The target, a bacterial four helix bundle protein: MKESLVYEKSFKFAMRIVNLYKYLCKQKNEYILSKQVLRSGTSIGANVKEALQSQSKKDFLSKINISLKEASEINYWLKLLVATNYIDNNISKDILNECNELNKILTSIVKTTKQNLNKVEN

The starting binder, a nanobody (VHH): QVQLVESGGGLVQPGGSLRLSCAASGFIIIFYDMTWVRQAPGKGPEWIAVIYLDESKDRTDSTKGRFTISRDNAKNTLYLQMTSLKPEDTALYYCAKGMLLRGSIDYRGPGTQVTVSS

The predicted pose of the binder on its target:
Amino acid sequence: MKESLVYEKSFKFAMRIVNLYKYLCKQKNEYILSKQVLRSGTSIGANVKEALQSQSKKDFLSKINISLKEASEINYWLKLLVATNYIDNNISKDILNECNELNKILTSIVKTTKQNLNKVEN
Amino acid sequence: QVQLVESGGGLVQPGGSLRLSCAASGFIIIFYDMTWVRQAPGKGPEWIAVIYLDESKDRTDSTKGRFTISRDNAKNTLYLQMTSLKPEDTALYYCAKGMLLRGSIDYRGPGTQVTVSS
């Protein structure tokens, strides 16, 4: 249930990142940072999808941790694009908030999964 | 800061056509799902059509395929092409900026009046 929700949210985020990539290329003639944004921003959902297909809890956690790393990296690129005036704060606000929401959900999944794996006694 | 301004409404005879425009400022429309909604006198709002981030489209069955949503990304403008207009299409038509993962409306414009009458 939670994993299905984060996959749906990460896929929608990936579509928004693809459109940001197109905007940077077409309206801002920016082709270098935009590729970094595209790679990191779309990798969140790609790794969530791989985690859902994993054969072990260890592999699942490994893939979810990669998604967390990519979510941190895209946060950096978005802030850099704002700082270098390729996008303004108003344009980036919703995208940054969405990325932060994904980060929180992924962190919760990691914590819950580790707790269930390490459960010793109740 | 976010602004949606509709235009292209007016009085039209049955069977006629109109193209509604929705000019967006303060945000970039390709980052959001965009919708057209109408509200007839004395009725609640009725969702008409949506264009999604991937440019796929859905529309309400009640218009029986007579209305087509589109957008011009370079002009940051949303359109509704209306054909074969009927008196029951008389309503205030407005565009709306959607939320990321739910069909909630984040912001709407003031609308443009469409009146279909002889």

The site lay on two helical stretches of the target. One carried the basic K9, K12 and R16 alongside M15, N19, L20 and Y23. The other carried the acidic D94, E98 and E101 beside the hydrophobic I91 and I95. Numbering is sequential along each chain, with no antibody scheme.

Each variant was made from the working design, the best one so far, and compared with it. Nothing was measured in a lab: the structures were predicted, and each effect was judged from the modelled interface.

## Variant 1: positions 31, 53 and 101

With F31->W, L53->E and L101->Q, one replacement in each binding loop, the design ranked far worse. The binder's F31 in CDR1 had rested against target N19, L20, Y23 and I91, and L53 in CDR2 against K12, M15 and R16. L101 in CDR3 had only grazed target K9. The variant could not be placed reliably, so no single replacement could be blamed.

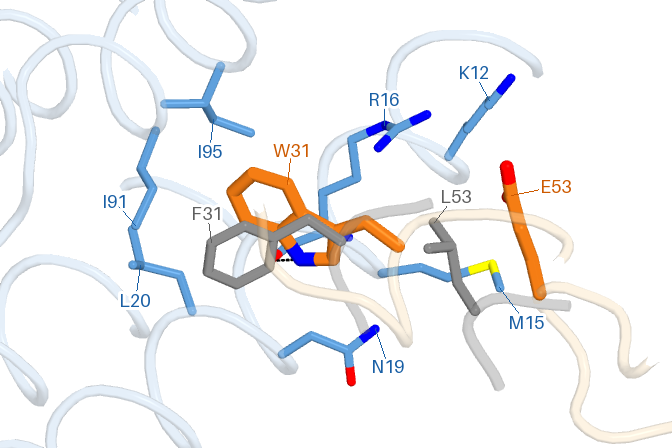
F31->W and L53->E near target K12, M15, R16, N19 and L20, with old side chains gray, new ones orange and target residues blue. Dashes in these pictures mark polar contacts in a single prediction; the description keeps to bonds found in a majority of the models.

## Variant 2: positions 30 and 33

I30->Y and D33->Q, both in CDR1, made a far poorer predicted binder. I30 had lain against target N19, with a backbone hydrogen bond to it, and D33 had formed a salt bridge with target K12. Neutral glutamine cannot keep that charge pairing, which may have mattered, but there was no dependable pose to inspect.

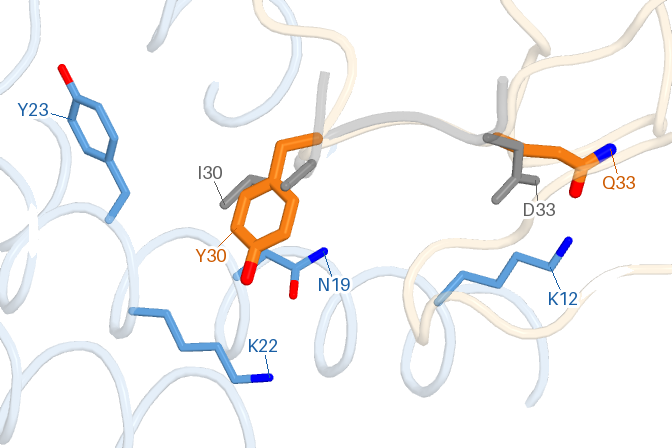
I30->Y and D33->Q beside target K12, N19, K22 and Y23.

## Variant 3: position 31

F31->L alone gave far higher predicted affinity. Leucine kept the backbone hydrogen bond to target R16 and the packing with N19 and L20. It gave up the ring's contacts with Y23 and I91 and settled against R16. A smaller aliphatic side chain probably fitted this helix surface more comfortably than a rigid ring. This became the working design.

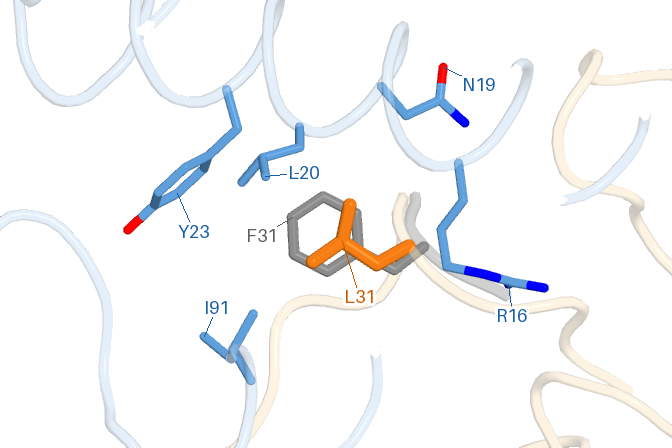
F31->L among target R16, N19, L20, Y23 and I91.

## Variant 4: position 100

After L100->A in CDR3, the design ranked about the same. Leucine had leaned on target R16, whereas alanine only brushed K12, and the binder's neighbouring L101 gained packing with target K9. Either the large side chain contributed little or the new contact made up for it. The replacement was not kept.

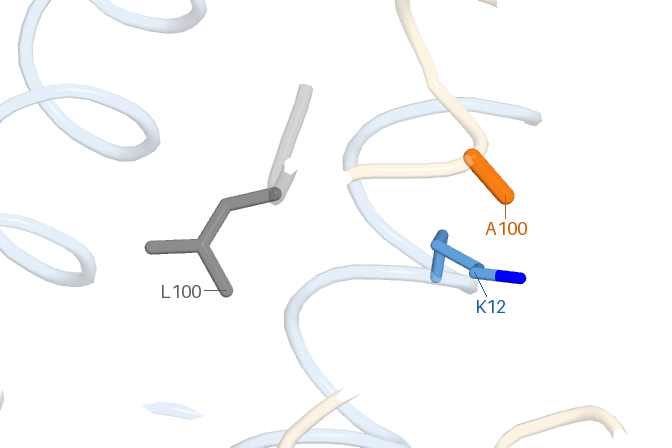
L100->A near target K12, with the old binder laid onto the new pose.

## Variant 5: positions 28 and 100

With I28->L in CDR1 and L100->M in CDR3, the modelled interface improved. L28 covered target Y23 and I91 just as isoleucine had. M100 kept the contact with target R16 and also reached D94 and I95, while the binder's D54 lost its packing with target M15. Flexible methionine spanning both helices could explain the gain, but so could a better shape at position 28. Both replacements were carried forward.

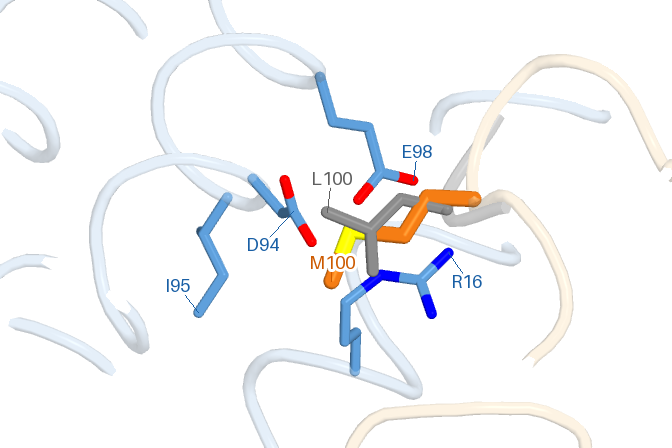
L100->M with target R16, D94, I95 and E98.

## Variant 6: positions 99, 100 and 102

The CDR3 replacements M99->S, M100->A and R102->S produced a better predicted binder. Positions 99 and 102 had no lasting contact with the target before or after. A100 sat against target E98 in place of methionine's R16, D94 and I95.

Smaller side chains may have let the loop settle more favorably, though their separate effects were not isolated. All three entered the working design, in which the binder's L101 made a backbone hydrogen bond to target K9 and lay against E98 and E101.

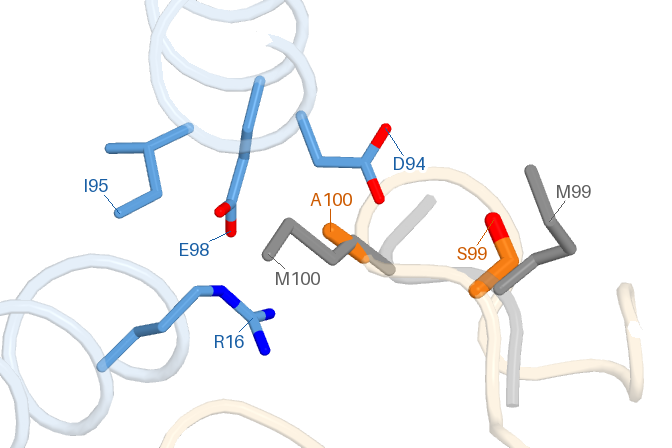
M100->A and M99->S with target R16, D94, I95 and E98.

## Variant 7: positions 31 and 100

Predicted affinity was far lower with L31->I and A100->G. Isoleucine retained leucine's contacts and added target I95, and the binder's Y32 gained packing with target R16, but G100 lost the contact with E98. Glycine may have loosened CDR3, or the beta-branched isoleucine may have strained CDR1. The contacts alone did not explain so large a drop.

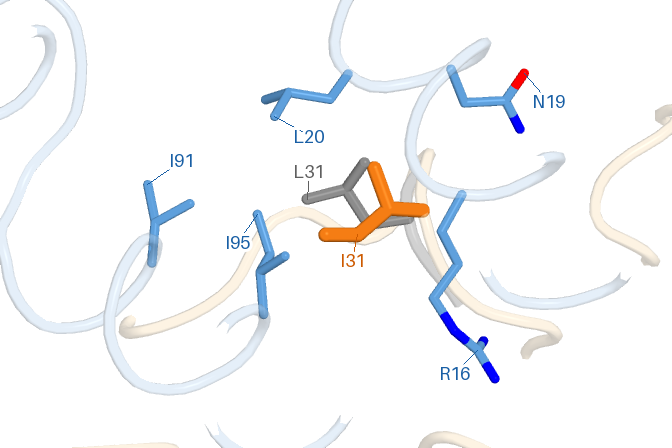
L31->I among target R16, N19, L20, I91 and I95.

## Variant 8: positions 28 and 100

The pair L28->Y and A100->Y ranked far worse. Y28 still lay against target Y23 and I91 and added a hydrogen bond to Y23, but Y100 found no stable partner. The binder's L101 lost its hold on target K9 and E98, and Y32 its packing with target D94. A bulky ring at 100 plausibly displaced CDR3, though Y28 may have shared the blame.

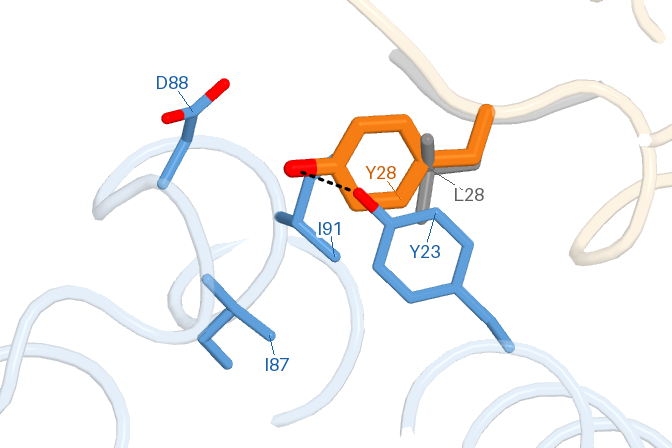
L28->Y beside target Y23, I87, D88 and I91.

## Variant 9: positions 26, 32 and 33

G26->A, Y32->D and D33->E, all in CDR1, lowered predicted affinity. Position 26 still only skimmed target N90, and E33 preserved the salt bridge with K12. Y32 had both packed against target D94 and hydrogen bonded to it. Aspartate instead paired with target R16, at the price of a negative charge close to D94. That repulsion may have hurt, as may CDR3's lost contacts with target K9 and E98.

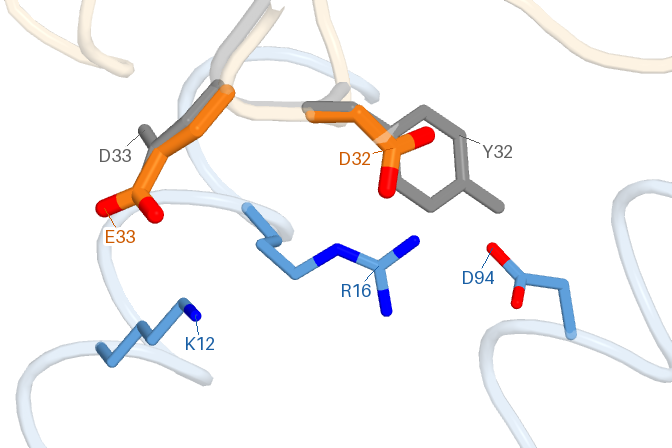
Y32->D and D33->E with target K12, R16 and D94.

## Variant 10: positions 32 and 102

Y32->H and S102->T left the ranking essentially unchanged. Histidine stayed against target D94 without tyrosine's hydrogen bond, suggesting that this bond was dispensable here, and position 102 remained unengaged. CDR3 let go of target K9 and E98, perhaps offset by A100 gaining packing and a backbone hydrogen bond with target R16. The working design stayed as it was.

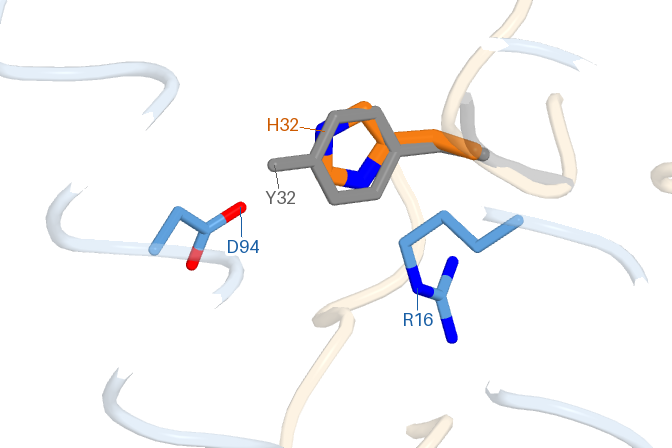
Y32->H with target R16 and D94.

## Variant 11: positions 26, 30 and 97

The modelled interface deteriorated with G26->R, I30->E and K97->Y. R26 gained a salt bridge with target D88. E30 kept the backbone hydrogen bond to target N19 but shifted its packing to Y23. In CDR3, K97's salt bridge with target D94 disappeared, and tyrosine offered no steady contact in return. The new charge pair apparently could not make up for the other changes.

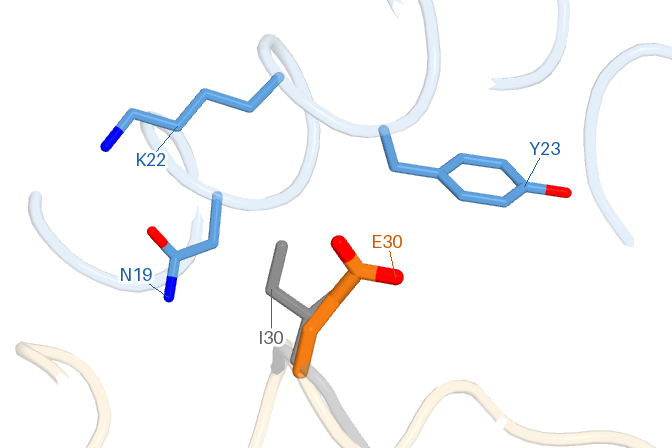
I30->E near target N19, K22 and Y23.

## Variant 12: positions 31, 32 and 53

Combining L31->D, Y32->W and L53->E gave a far poorer predicted binder, with no well-defined placement on the target. Both leucines had covered partly nonpolar surface, including target L20 and M15. Burying a carboxylate is costly because it must shed water, so the acids were plausible culprits despite the basic residues nearby. The larger ring at 32 may also have crowded target D94.

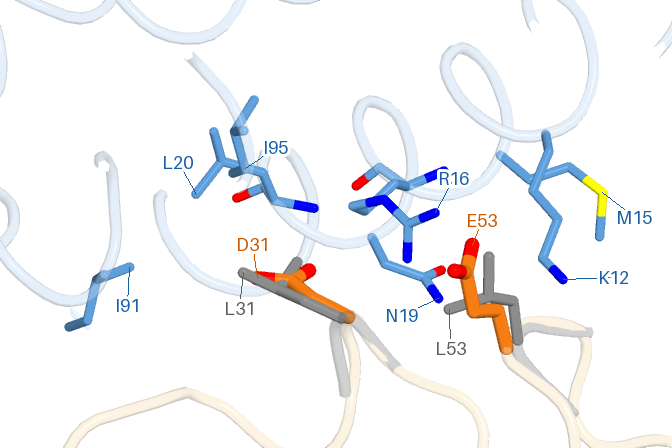
L31->D and L53->E near target K12, M15, R16, N19 and L20, with the variant laid onto the earlier design's pose.

## Variant 13: positions 30 and 33

With I30->T and D33->W, the design ranked worse. Threonine held the backbone hydrogen bond to target N19 but lost isoleucine's packing there. Tryptophan gave up the salt bridge with target K12 and made no consistent contact. The binder's L53 also slipped off K12, A100 left target E98, and L101 lost its bond to target K9. The charge pair at 33 may have helped to position the other loops.

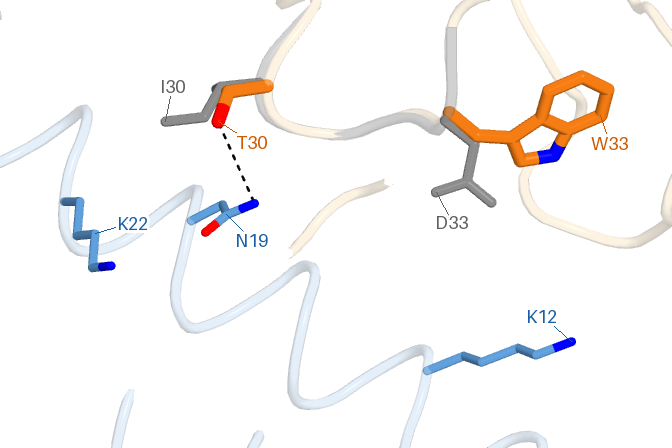
I30->T and D33->W beside target K12, N19 and K22.

## Variant 14: positions 32, 53 and 54

Y32->F, L53->R and D54->G sent predicted affinity far lower. No trustworthy pose emerged, so any explanation is tentative. Arginine would bring positive charge to where leucine had lain against target K12 and R16. Phenylalanine lacks the hydroxyl to bond with target D94, and glycine could have made CDR2 more mobile.

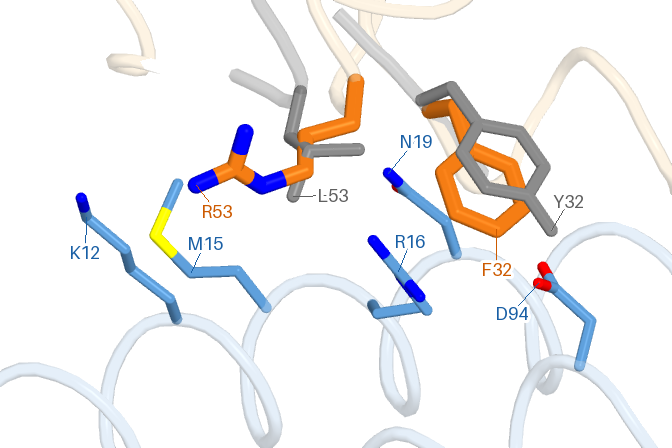
L53->R and Y32->F with target K12, M15, R16, N19 and D94.

## Variant 15: positions 29, 100 and 101

After I29->F, A100->M and L101->M, the modelled interface deteriorated sharply. Position 29 in CDR1 had no regular target contact in either form. M100 touched target R16, D94 and I95 as well as E98. M101 kept target E101 and reached N97 but lost E98 and the bond to K9, while the binder's L53 lost its backbone hydrogen bond to target N19.

Methionine at 100 had been part of an earlier improvement, so the cause may have lain in the other replacements or in the combination.

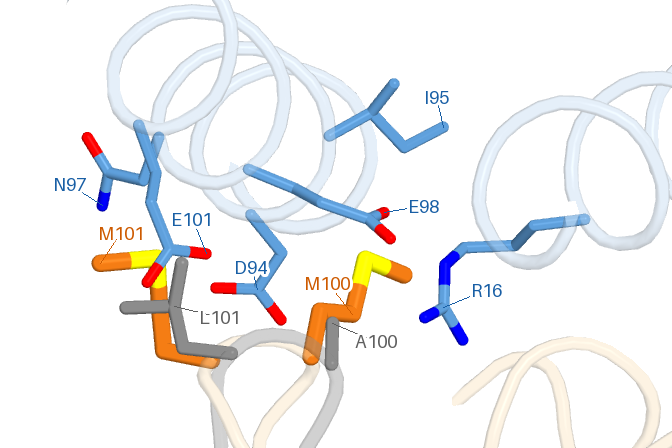
L101->M and A100->M with target R16, D94, I95, N97, E98 and E101.

## Variant 16: positions 32, 53 and 54

The set Y32->K, L53->F and D54->L ranked far worse. K32 formed a salt bridge with target D94, L54 rested on M15, and the binder's L31 reached I95. However, F53 lacked leucine's contact with target K12, and the salt bridge from binder D33 to K12 broke too. CDR3 also lost A100's packing with target E98 and L101's bond to K9. These losses seem to have outweighed the gains.

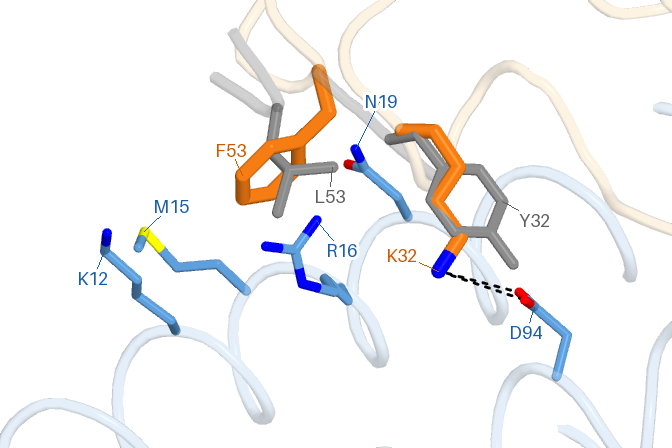
L53->F and Y32->K with target K12, M15, R16, N19 and D94.

## Variant 17: positions 30, 53 and 54

I30->L, L53->D and D54->M resulted in far lower predicted affinity. The binder's position was too uncertain to read new contacts. Short, charged aspartate would be a poor substitute for leucine across target M15 and the hydrocarbon stems of K12 and R16, although the other two replacements could have contributed.

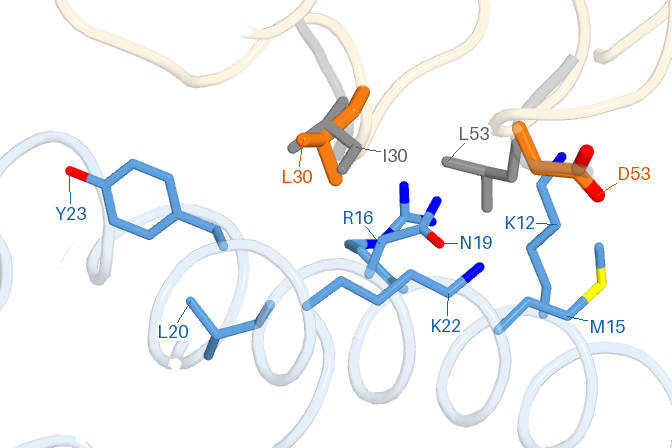
L53->D and I30->L near target K12, M15, R16, N19 and Y23, with the variant laid onto the earlier design's pose.

## The resulting design

The best design overall was variant 6, which ranked far better than the start. It differed by I28->L, F31->L, M99->S, L100->A and R102->S, and its interface was predicted with confidence.

Its sequence: QVQLVESGGGLVQPGGSLRLSCAASGFLIILYDMTWVRQAPGKGPEWIAVIYLDESKDRTDSTKGRFTISRDNAKNTLYLQMTSLKPEDTALYYCAKGSALSGSIDYRGPGTQVTVSS

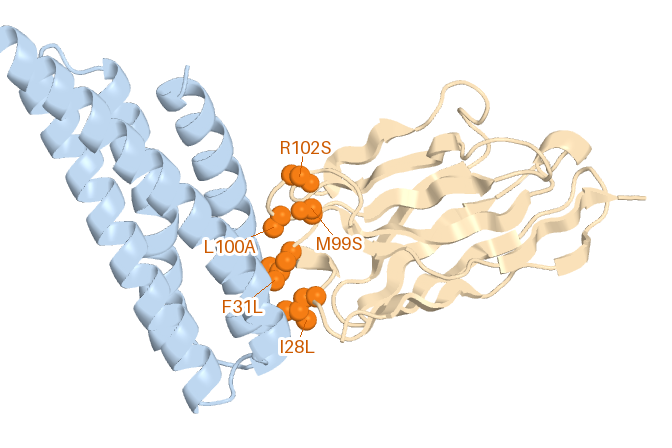
The whole final complex, with the target pale blue, the binder pale orange and side chains that differ from the start as orange spheres.

## What this target wants from a binder

The predictions favored medium-sized aliphatic side chains at the heart of the interface: binder L28 on target Y23 and I91, I30 on N19, L31 on R16, N19 and L20, and L53 on K12, M15 and R16. Backbone hydrogen bonds to R16 and N19 accompanied this packing. Leucine at 31 had the clearest support, as the only single replacement to give a gain.

Around that core, they favored complementary charges, with binder D33 facing target K12 and binder K97 facing target D94. A ring at 32 also lay against D94, with tyrosine or histidine apparently acceptable. In CDR3, the preferred combination was small residues at 99, 100 and 102, with L101 reaching target K9, E98 and E101. The binder's D106 remained close to the like-charged target D94 and was never varied.

The predictions argued against charged or aromatic residues at 53, aromatic or acidic ones at 31, glycine or tyrosine at 100, and giving up either salt bridge. Most of these warnings came from combined replacements and are therefore tentative. Added contacts were no guarantee of higher predicted affinity, especially when existing ones with target K9, K12 or E98 were lost.